User: The target is a bacterial helix-turn-helix protein, and the binder is a 90-residue miniprotein.

Target: MTPLSIATLRKNMNLSQAEFAQLFGAHFMTISKWERGIVAPSAYQEALLQQFERAVEAKQKQAAEEIKRLLVGAGVVAALAWLFTVK

Starting binder: MSEAERQLRDFERLVDEYLAREDAPEVAILDGVPYTRDDIREDLENFEVSFRQLERGQISRSYHELNYRGFKRDLADPLREELEALKRRS

Predicted starting complex, target first:
Amino acid sequence: MTPLSIATLRKNMNLSQAEFAQLFGAHFMTISKWERGIVAPSAYQEALLQQFERAVEAKQKQAAEEIKRLLVGAGVVAALAWLFTVK
Amino acid sequence: MSEAERQLRDFERLVDEYLAREDAPEVAILDGVPYTRDDIREDLENFEVSFRQLERGQISRSYHELNYRGFKRDLADPLREELEALKRRS
Repeated sequence: MTPLSIATLRKNMNLSQAEFAQLFGAHFMTISKWERGIVAPSAYQEALLQQFERAVEAKQKQAAEEIKRLLVGAGVVAALAWLFTVK
Repeated sequence: MSEAERQLRDFERLVDEYLAREDAPEVAILDGVPYTRDDIREDLENFEVSFRQLERGQISRSYHELNYRGFKRDLADPLREELEALKRRS
């Protein structure tokens, strides 16, 4: 993944660099260097990044499908209520 | 005041003193690694996040120590050297 795509993934997960680093057992300076293009992730770390990216994409797709299902089945108020109570 | 809190305050004072200098360059080269002023602020903010997580029991002391050593080695120590060099030139 590119430095920009790593930063985008982390921000889509709503995590600080310090929080994101915990997922890799690394200190946050490592994440800072990845996102600035100073150091590349290892092959293992790259594999983890790709798994997190797939999980985020799947969750976004699942949320979009749930909103559509509620809108069609229960109406806009129910869909919006679900959206603002699910974090 | 705990040792972890003292460490944070010391790093805050260092960064504040460095960034307050008018002669500090926009990009500092710290052990060959470029840091913008925003990079320095963001890294300090993440050290503060680590400290707050330690206070809340969300991370272990040993994990916070890993963050401390990384920040000190990569940023704080070379930033202090740069600050002292700027003081000698002024």

Where is the site?

Advisor: It spans the target's S16 to I38, with hydrophobic F28 and M29 amid polar residues such as Q17, E19, Q22, H27, K33 and R36. Every structure and outcome here is a computed estimate, not a measurement.

User: Binder E42 grazes target R10 and Q17, while Y63 packs against target Q22 and A26 and hydrogen-bonds to their backbone. Estimate whether E42N with Y63I improves, impairs or maintains binding.

Advisor: It likely maintains binding, so the start remains the running best. N42 hydrogen-bonds to target Q17, perhaps offsetting I63's loss of steady contact.

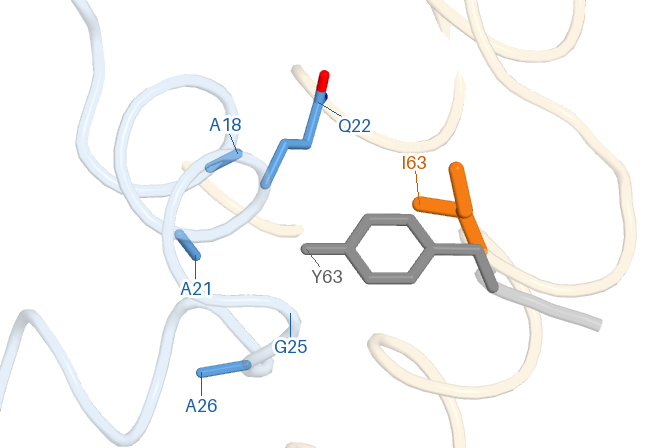
Y63I near target Q22 and A26, with the old side chain gray, the new one orange and target residues blue. The close-ups each come from a single predicted structure, whose polar contacts are dashed; the text goes by what most predictions agree on, which may be fewer bonds.

User: Binder Q53 hydrogen-bonds to target Q22, and D74 forms a salt bridge with target K33. Does the Q53E, D74Y variant outperform the running best?

Advisor: No, it is predicted to underperform badly, with no reliable placement on the target. Losing the salt bridge or adding an acid near target E19 could be responsible.

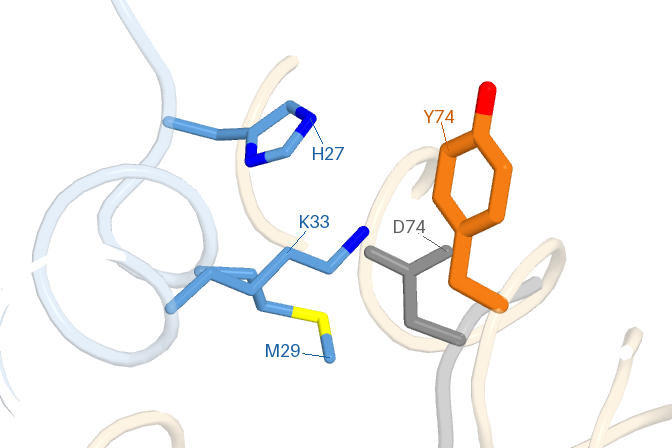
D74Y with target H27, M29 and K33.

User: On a binder strand, P34 touches target I38 and makes a backbone hydrogen bond to target R36. Y35 rests on target M29 and R36. Is binding enhanced by P34L with Y35W?

Advisor: No, predicted binding is greatly diminished. W35 keeps both partners, but L34 loses I38, and binder R73 loses its hydrogen bond to target H27. Proline's rigidity may matter, though tryptophan's bulk is also a suspect.

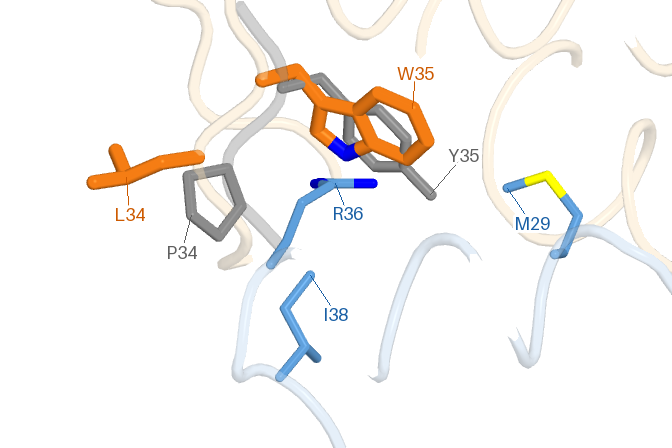
P34L and Y35W with target M29, R36 and I38.

User: Binder D39 forms a salt bridge with target R36, and Y63 lies against target Q22 and A26. Does D39N with Y63F weaken the interaction?

Advisor: No, the modelled interaction tightens, making this the running best. N39 still packs on R36, and F63 trades its hydrogen bonds for added packing on target G25. A plain ring may fit that loop better, but neither swap is isolated.

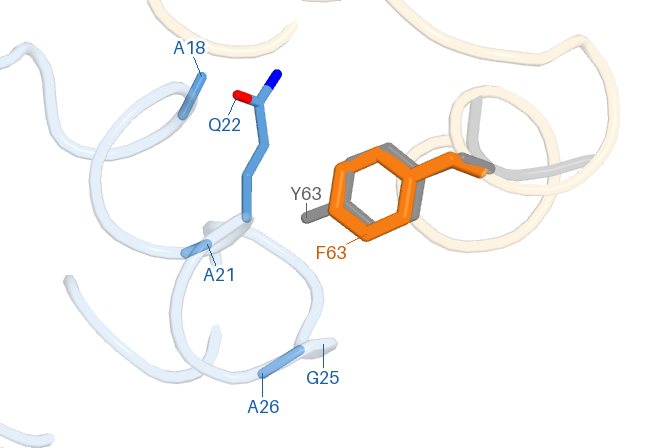
Y63F with target Q22, G25 and A26.

User: Binder N39 leans on target R36. N67 packs against target H27 and F28 and hydrogen-bonds to F28's backbone. What is the estimate for N39Y with N67Q?

Advisor: It likely impairs binding. Both keep their partners, and Q67 also reaches target A26's backbone, but the binder's strand loses contact with target I38 and M29. The larger side chains may displace it.

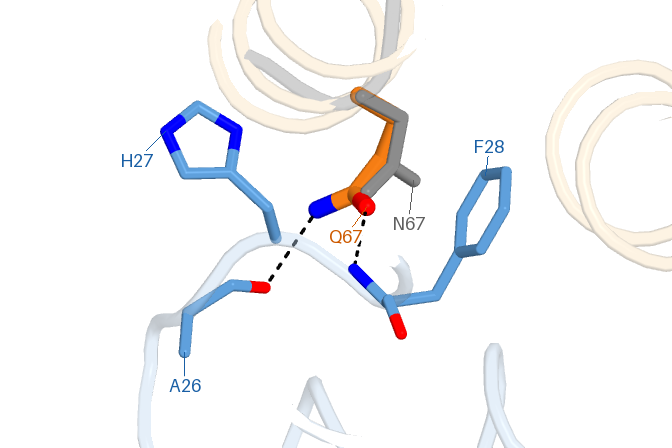
N67Q with target A26, H27 and F28.

User: Binder N46 hydrogen-bonds to the backbone of target Q17 and A18 and to Q17's side chain, and packs against both residues and target F28. Does N46E outperform the running best?

Advisor: No, it is expected to underperform. E46 keeps the backbone bonds but loses the side-chain bond and A18 packing, and a salt bridge from binder D43 to target R36 disappears. The longer glutamate may fit less snugly.

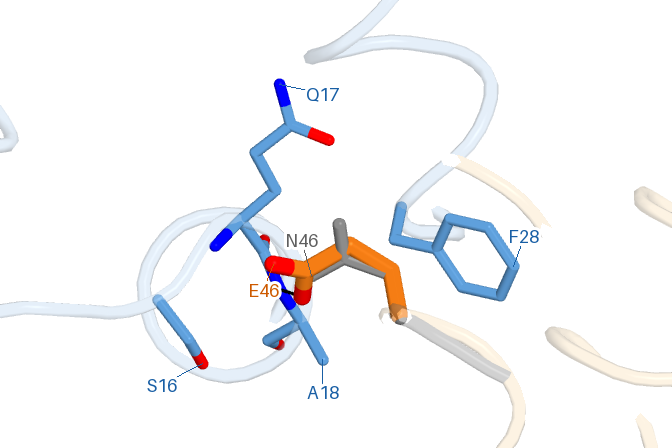
N46E with target Q17, A18 and F28, the old binder laid onto the new pose.

User: Binder G70, in the third helix, only brushes target H27 and M29. Is binding enhanced by G70A?

Advisor: Yes, predicted binding is enhanced, and this becomes the running best. A70 packs on both residues, although binder F71 and L75 lose M29. The methyl probably fills a small gap, and alanine generally steadies a helix better than glycine.

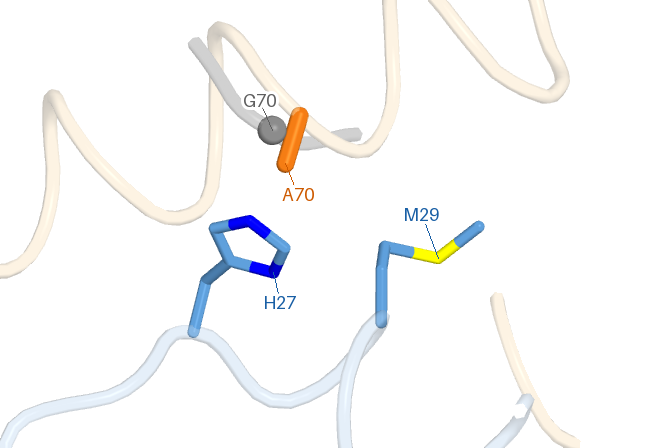
G70A with target H27 and M29.

User: Binder Y35 now rests on target R36, and N46 holds target Q17, A18 and F28. Does Y35F with N46E weaken the interaction?

Advisor: Yes, the prediction is weaker. F35 adds target M29 and E46 adds target S16, but the Q17 side-chain bond and A18 packing go again, which may outweigh those gains.

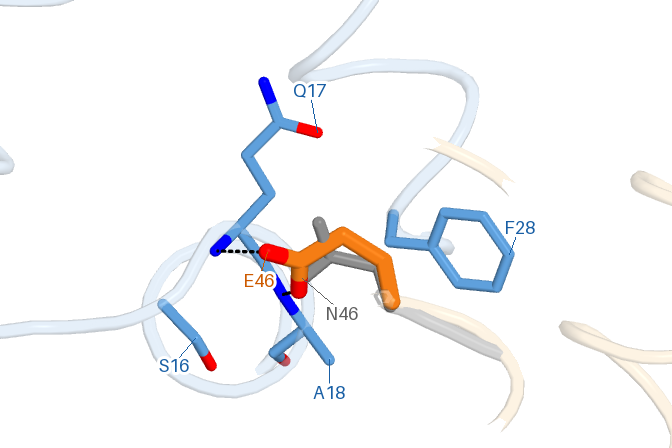
N46E with target S16, Q17, A18 and F28.

User: Binder I40 has no steady contact with the target, unlike N46 at target Q17 and A18. How should I40L with N46E affect binding?

Advisor: It likely impairs it. L40 also stays off the target and E46 makes the same trade, so nothing evident compensates.

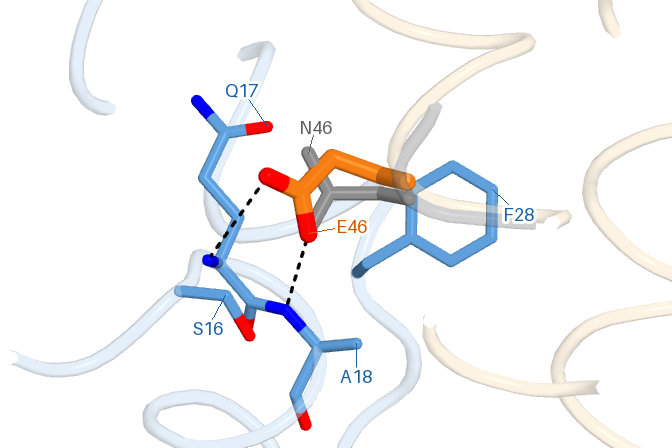
N46E beside target S16, Q17, A18 and F28.

User: Binder F63 touches target Q22 and A26, and F71 touches target F28. Does the F63I, F71L variant outperform the running best?

Advisor: No, it underperforms in the model. L71 keeps F28 and adds target M29, while I63 again makes no steady contact. Isoleucine may lack the ring's reach, but an earlier variant tolerated it, so L71 could share the blame.

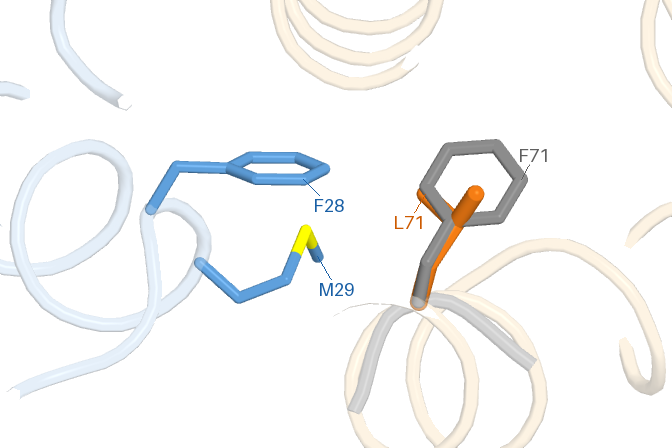
F71L with target F28 and M29.

User: Binder N46 still bonds to target Q17 and A18. With A70 in place, is binding enhanced by N46E alone?

Advisor: No, it is predicted to diminish. E46 touches target S16 but again gives up A18 packing and the Q17 side-chain bond, the probable cost.

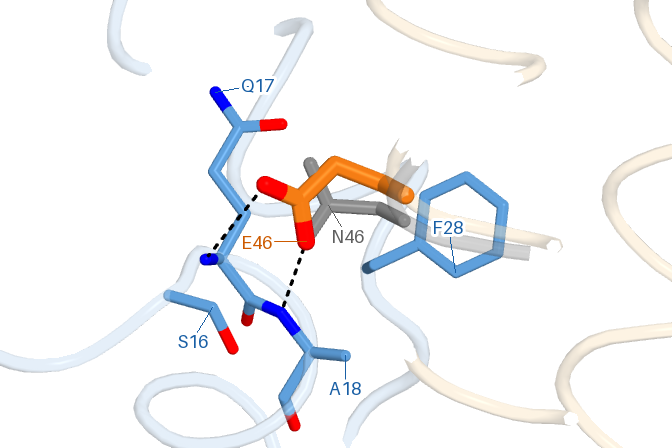
N46E near target S16, Q17, A18 and F28.

User: Binder Q53 now only skims target A18, E19 and Q22, and N46 keeps its bonds. Does N46E with Q53L weaken the interaction?

Advisor: No, the interaction is predicted to tighten, and both swaps enter the running best. E46 retains the backbone bonds, L53 packs on target E19, and binder N39 gains a hydrogen bond to target R36. Since N46E alone does worse, Q53L makes the difference here, plausibly by covering E19's nonpolar stem.

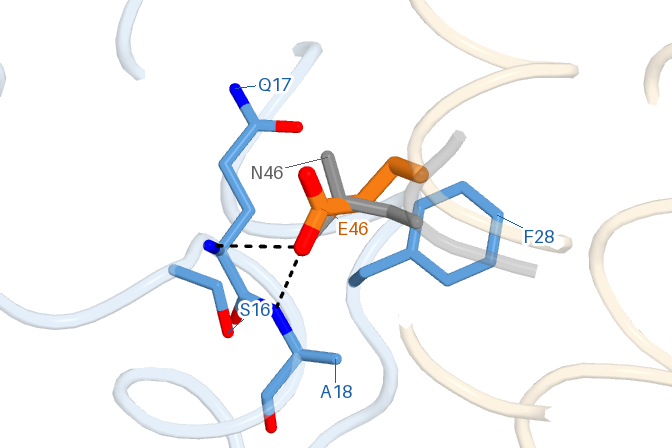
N46E against target S16, Q17, A18 and F28.

User: Binder L53 sits against target E19. Estimate the effect of L53M.

Advisor: It likely impairs binding. M53 touches both E19 and target A18, yet binder N39 loses its hydrogen bond to target R36. Methionine's flexibility may cost more than the extra contact returns.

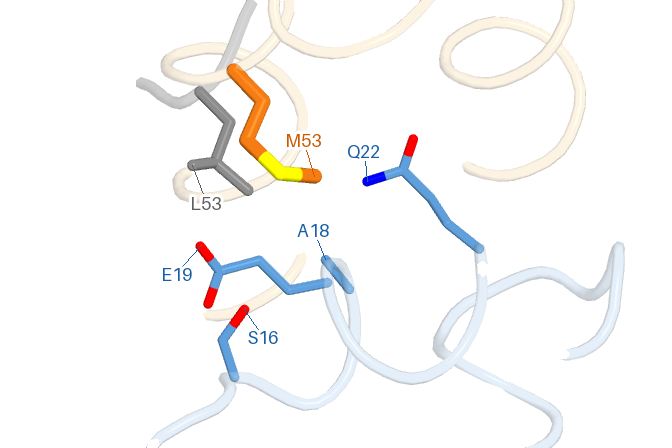
L53M with target A18, E19 and Q22.

User: Binder E46 bonds to the backbone of target Q17 and A18, and F47 packs against target F28. Does E46D with F47Y outperform the running best?

Advisor: No, it should underperform, by the prediction. Y47 keeps F28, but D46 loses both backbone bonds. Length alone cannot explain that, since the similarly short asparagine makes them, and the new hydroxyl may also contribute.

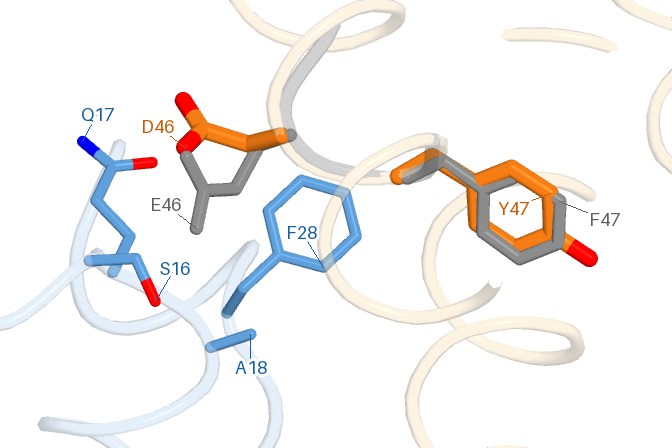
E46D and F47Y with target Q17, A18 and F28.

User: Binder D43 touches target M29 and hydrogen-bonds to target S32, while Q58, in a loop, grazes target Q22. Is binding enhanced by D43T with Q58A?

Advisor: No, computed binding is diminished. T43 packs on M29 and target F28 but loses the S32 bond. That seems the likelier cause, as A58 remains peripheral.

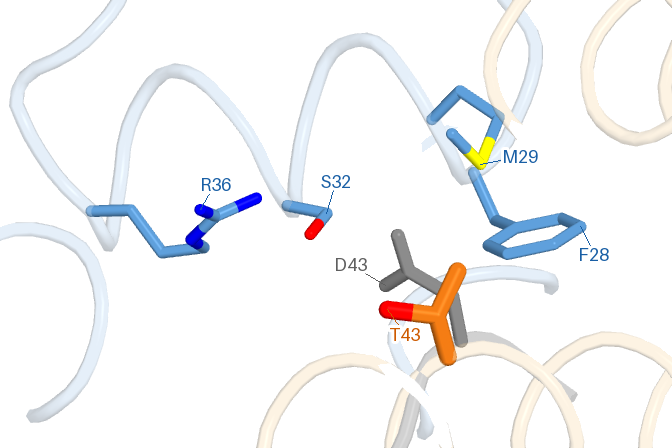
D43T with target F28, M29 and S32.

User: Binder F47 lies against target F28. Does F47K weaken the interaction?

Advisor: Yes, the predicted weakening is severe, and the model finds no dependable binding arrangement. Lysine presumably puts a charge where F28 needs a hydrophobic partner.

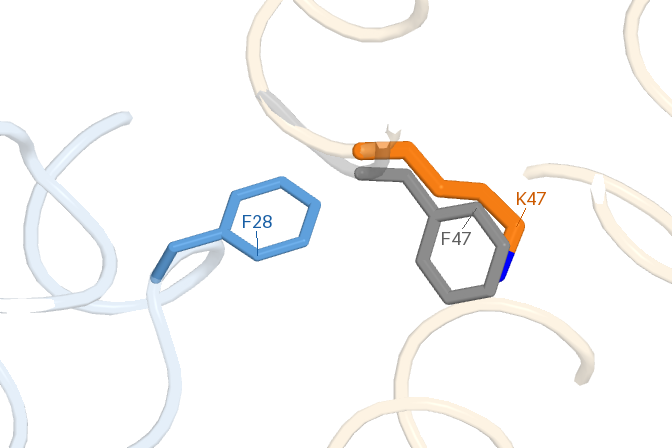
F47K with target F28, the variant laid onto the earlier design's pose.

User: Binder L53 packs on target E19, and L66 hardly reaches target H27. What is the estimate for L53K with L66H?

Advisor: It likely impairs binding greatly. K53 forms a salt bridge with E19 and H66 packs on H27, but binder N67 loses H27 and F63 loses target G25. An exposed salt bridge may not repay that disturbance.

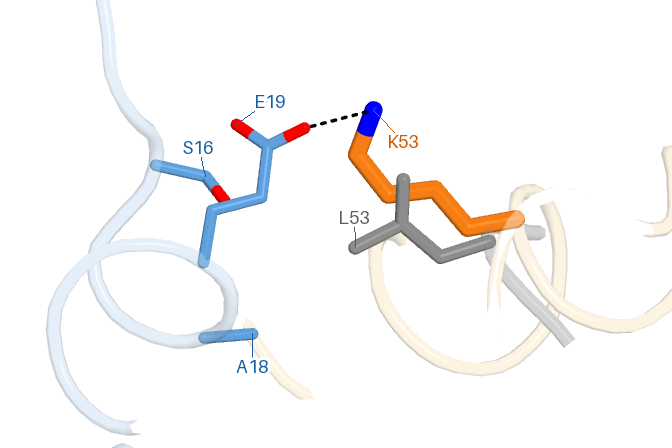
L53K with target S16, A18 and E19.

User: Binder Y35 rests on target R36, and S50 brushes target A18. Does Y35H with S50E outperform the running best?

Advisor: No, it is predicted to fall far behind. E50 hydrogen-bonds to target H27, but H35 nearly leaves R36, binder P34 loses target I38, and D43 loses target M29 and S32. The binder seems to shift away from established contacts.

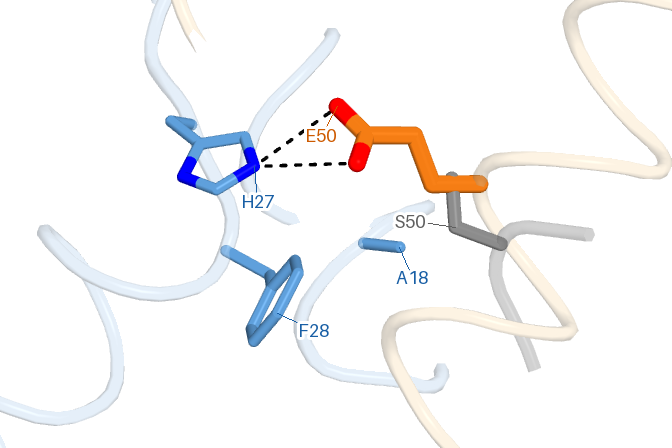
S50E with target A18, H27 and F28.

User: Binder N39 hydrogen-bonds to target R36, and R73 just grazes target H27. Is binding enhanced by N39Y with R73L?

Advisor: No, expected binding is diminished. Y39 packs on R36 without the hydrogen bond, and L73 has no steady contact. Binder D43 regains its salt bridge to R36, apparently not enough to compensate.

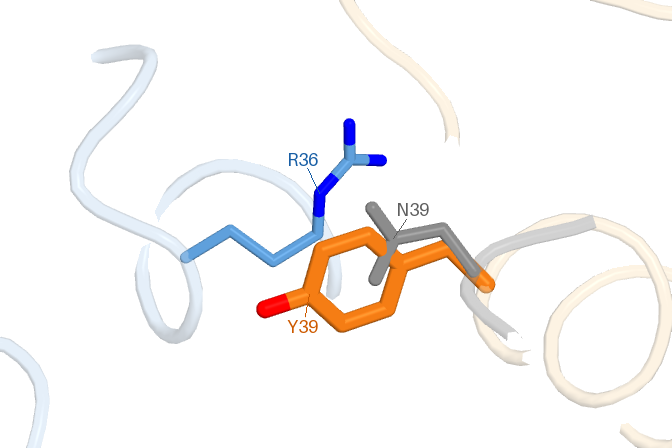
N39Y with target R36.

User: Which design is best overall?

Advisor: The one carrying D39N, N46E, Q53L, Y63F and G70A. It is predicted to bind far better than the start, with a confidently modelled interface.

Final binder: MSEAERQLRDFERLVDEYLAREDAPEVAILDGVPYTRDNIREDLEEFEVSFRLLERGQISRSFHELNYRAFKRDLADPLREELEALKRRS

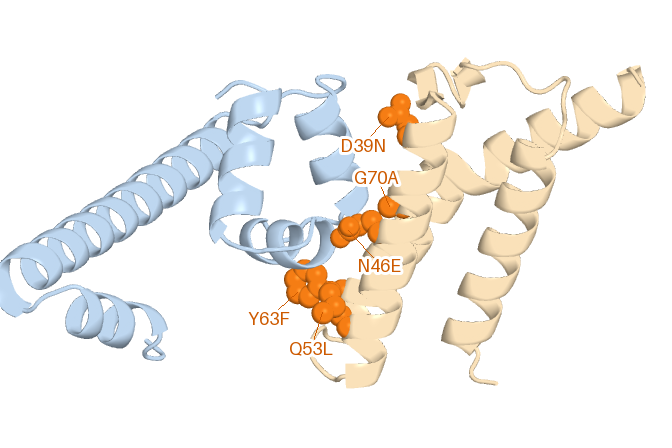
The final complex, with the target pale blue, the binder pale orange and the changed side chains as orange spheres.

User: What does this target want from a binder?

Advisor: The predictions favor a hydrophobic center: binder F47 and F71 against target F28, and a small A70 against target H27 and M29. At the rim, they favor leucine at binder position 53 on target E19, and phenylalanine at 63 on target Q22 and G25.

Polar binder residues surround that center: N39 bonds to target R36, D43 to target S32, N67 to target F28's backbone, and D74 pairs with target K33. Position 46 bonds to the backbone of target Q17 and A18, with glutamate coming out ahead only alongside L53. The binder's V33, P34 and Y35 cover target I38 and R36.

The predictions argue most clearly against lysine at binder position 47, and also against methionine at 53. Paired swaps cast doubt on charges at 50 or 53, tyrosine at 39 or 74, and replacing P34 or Y35. A new contact is no guarantee of better predicted binding, especially when existing ones are lost.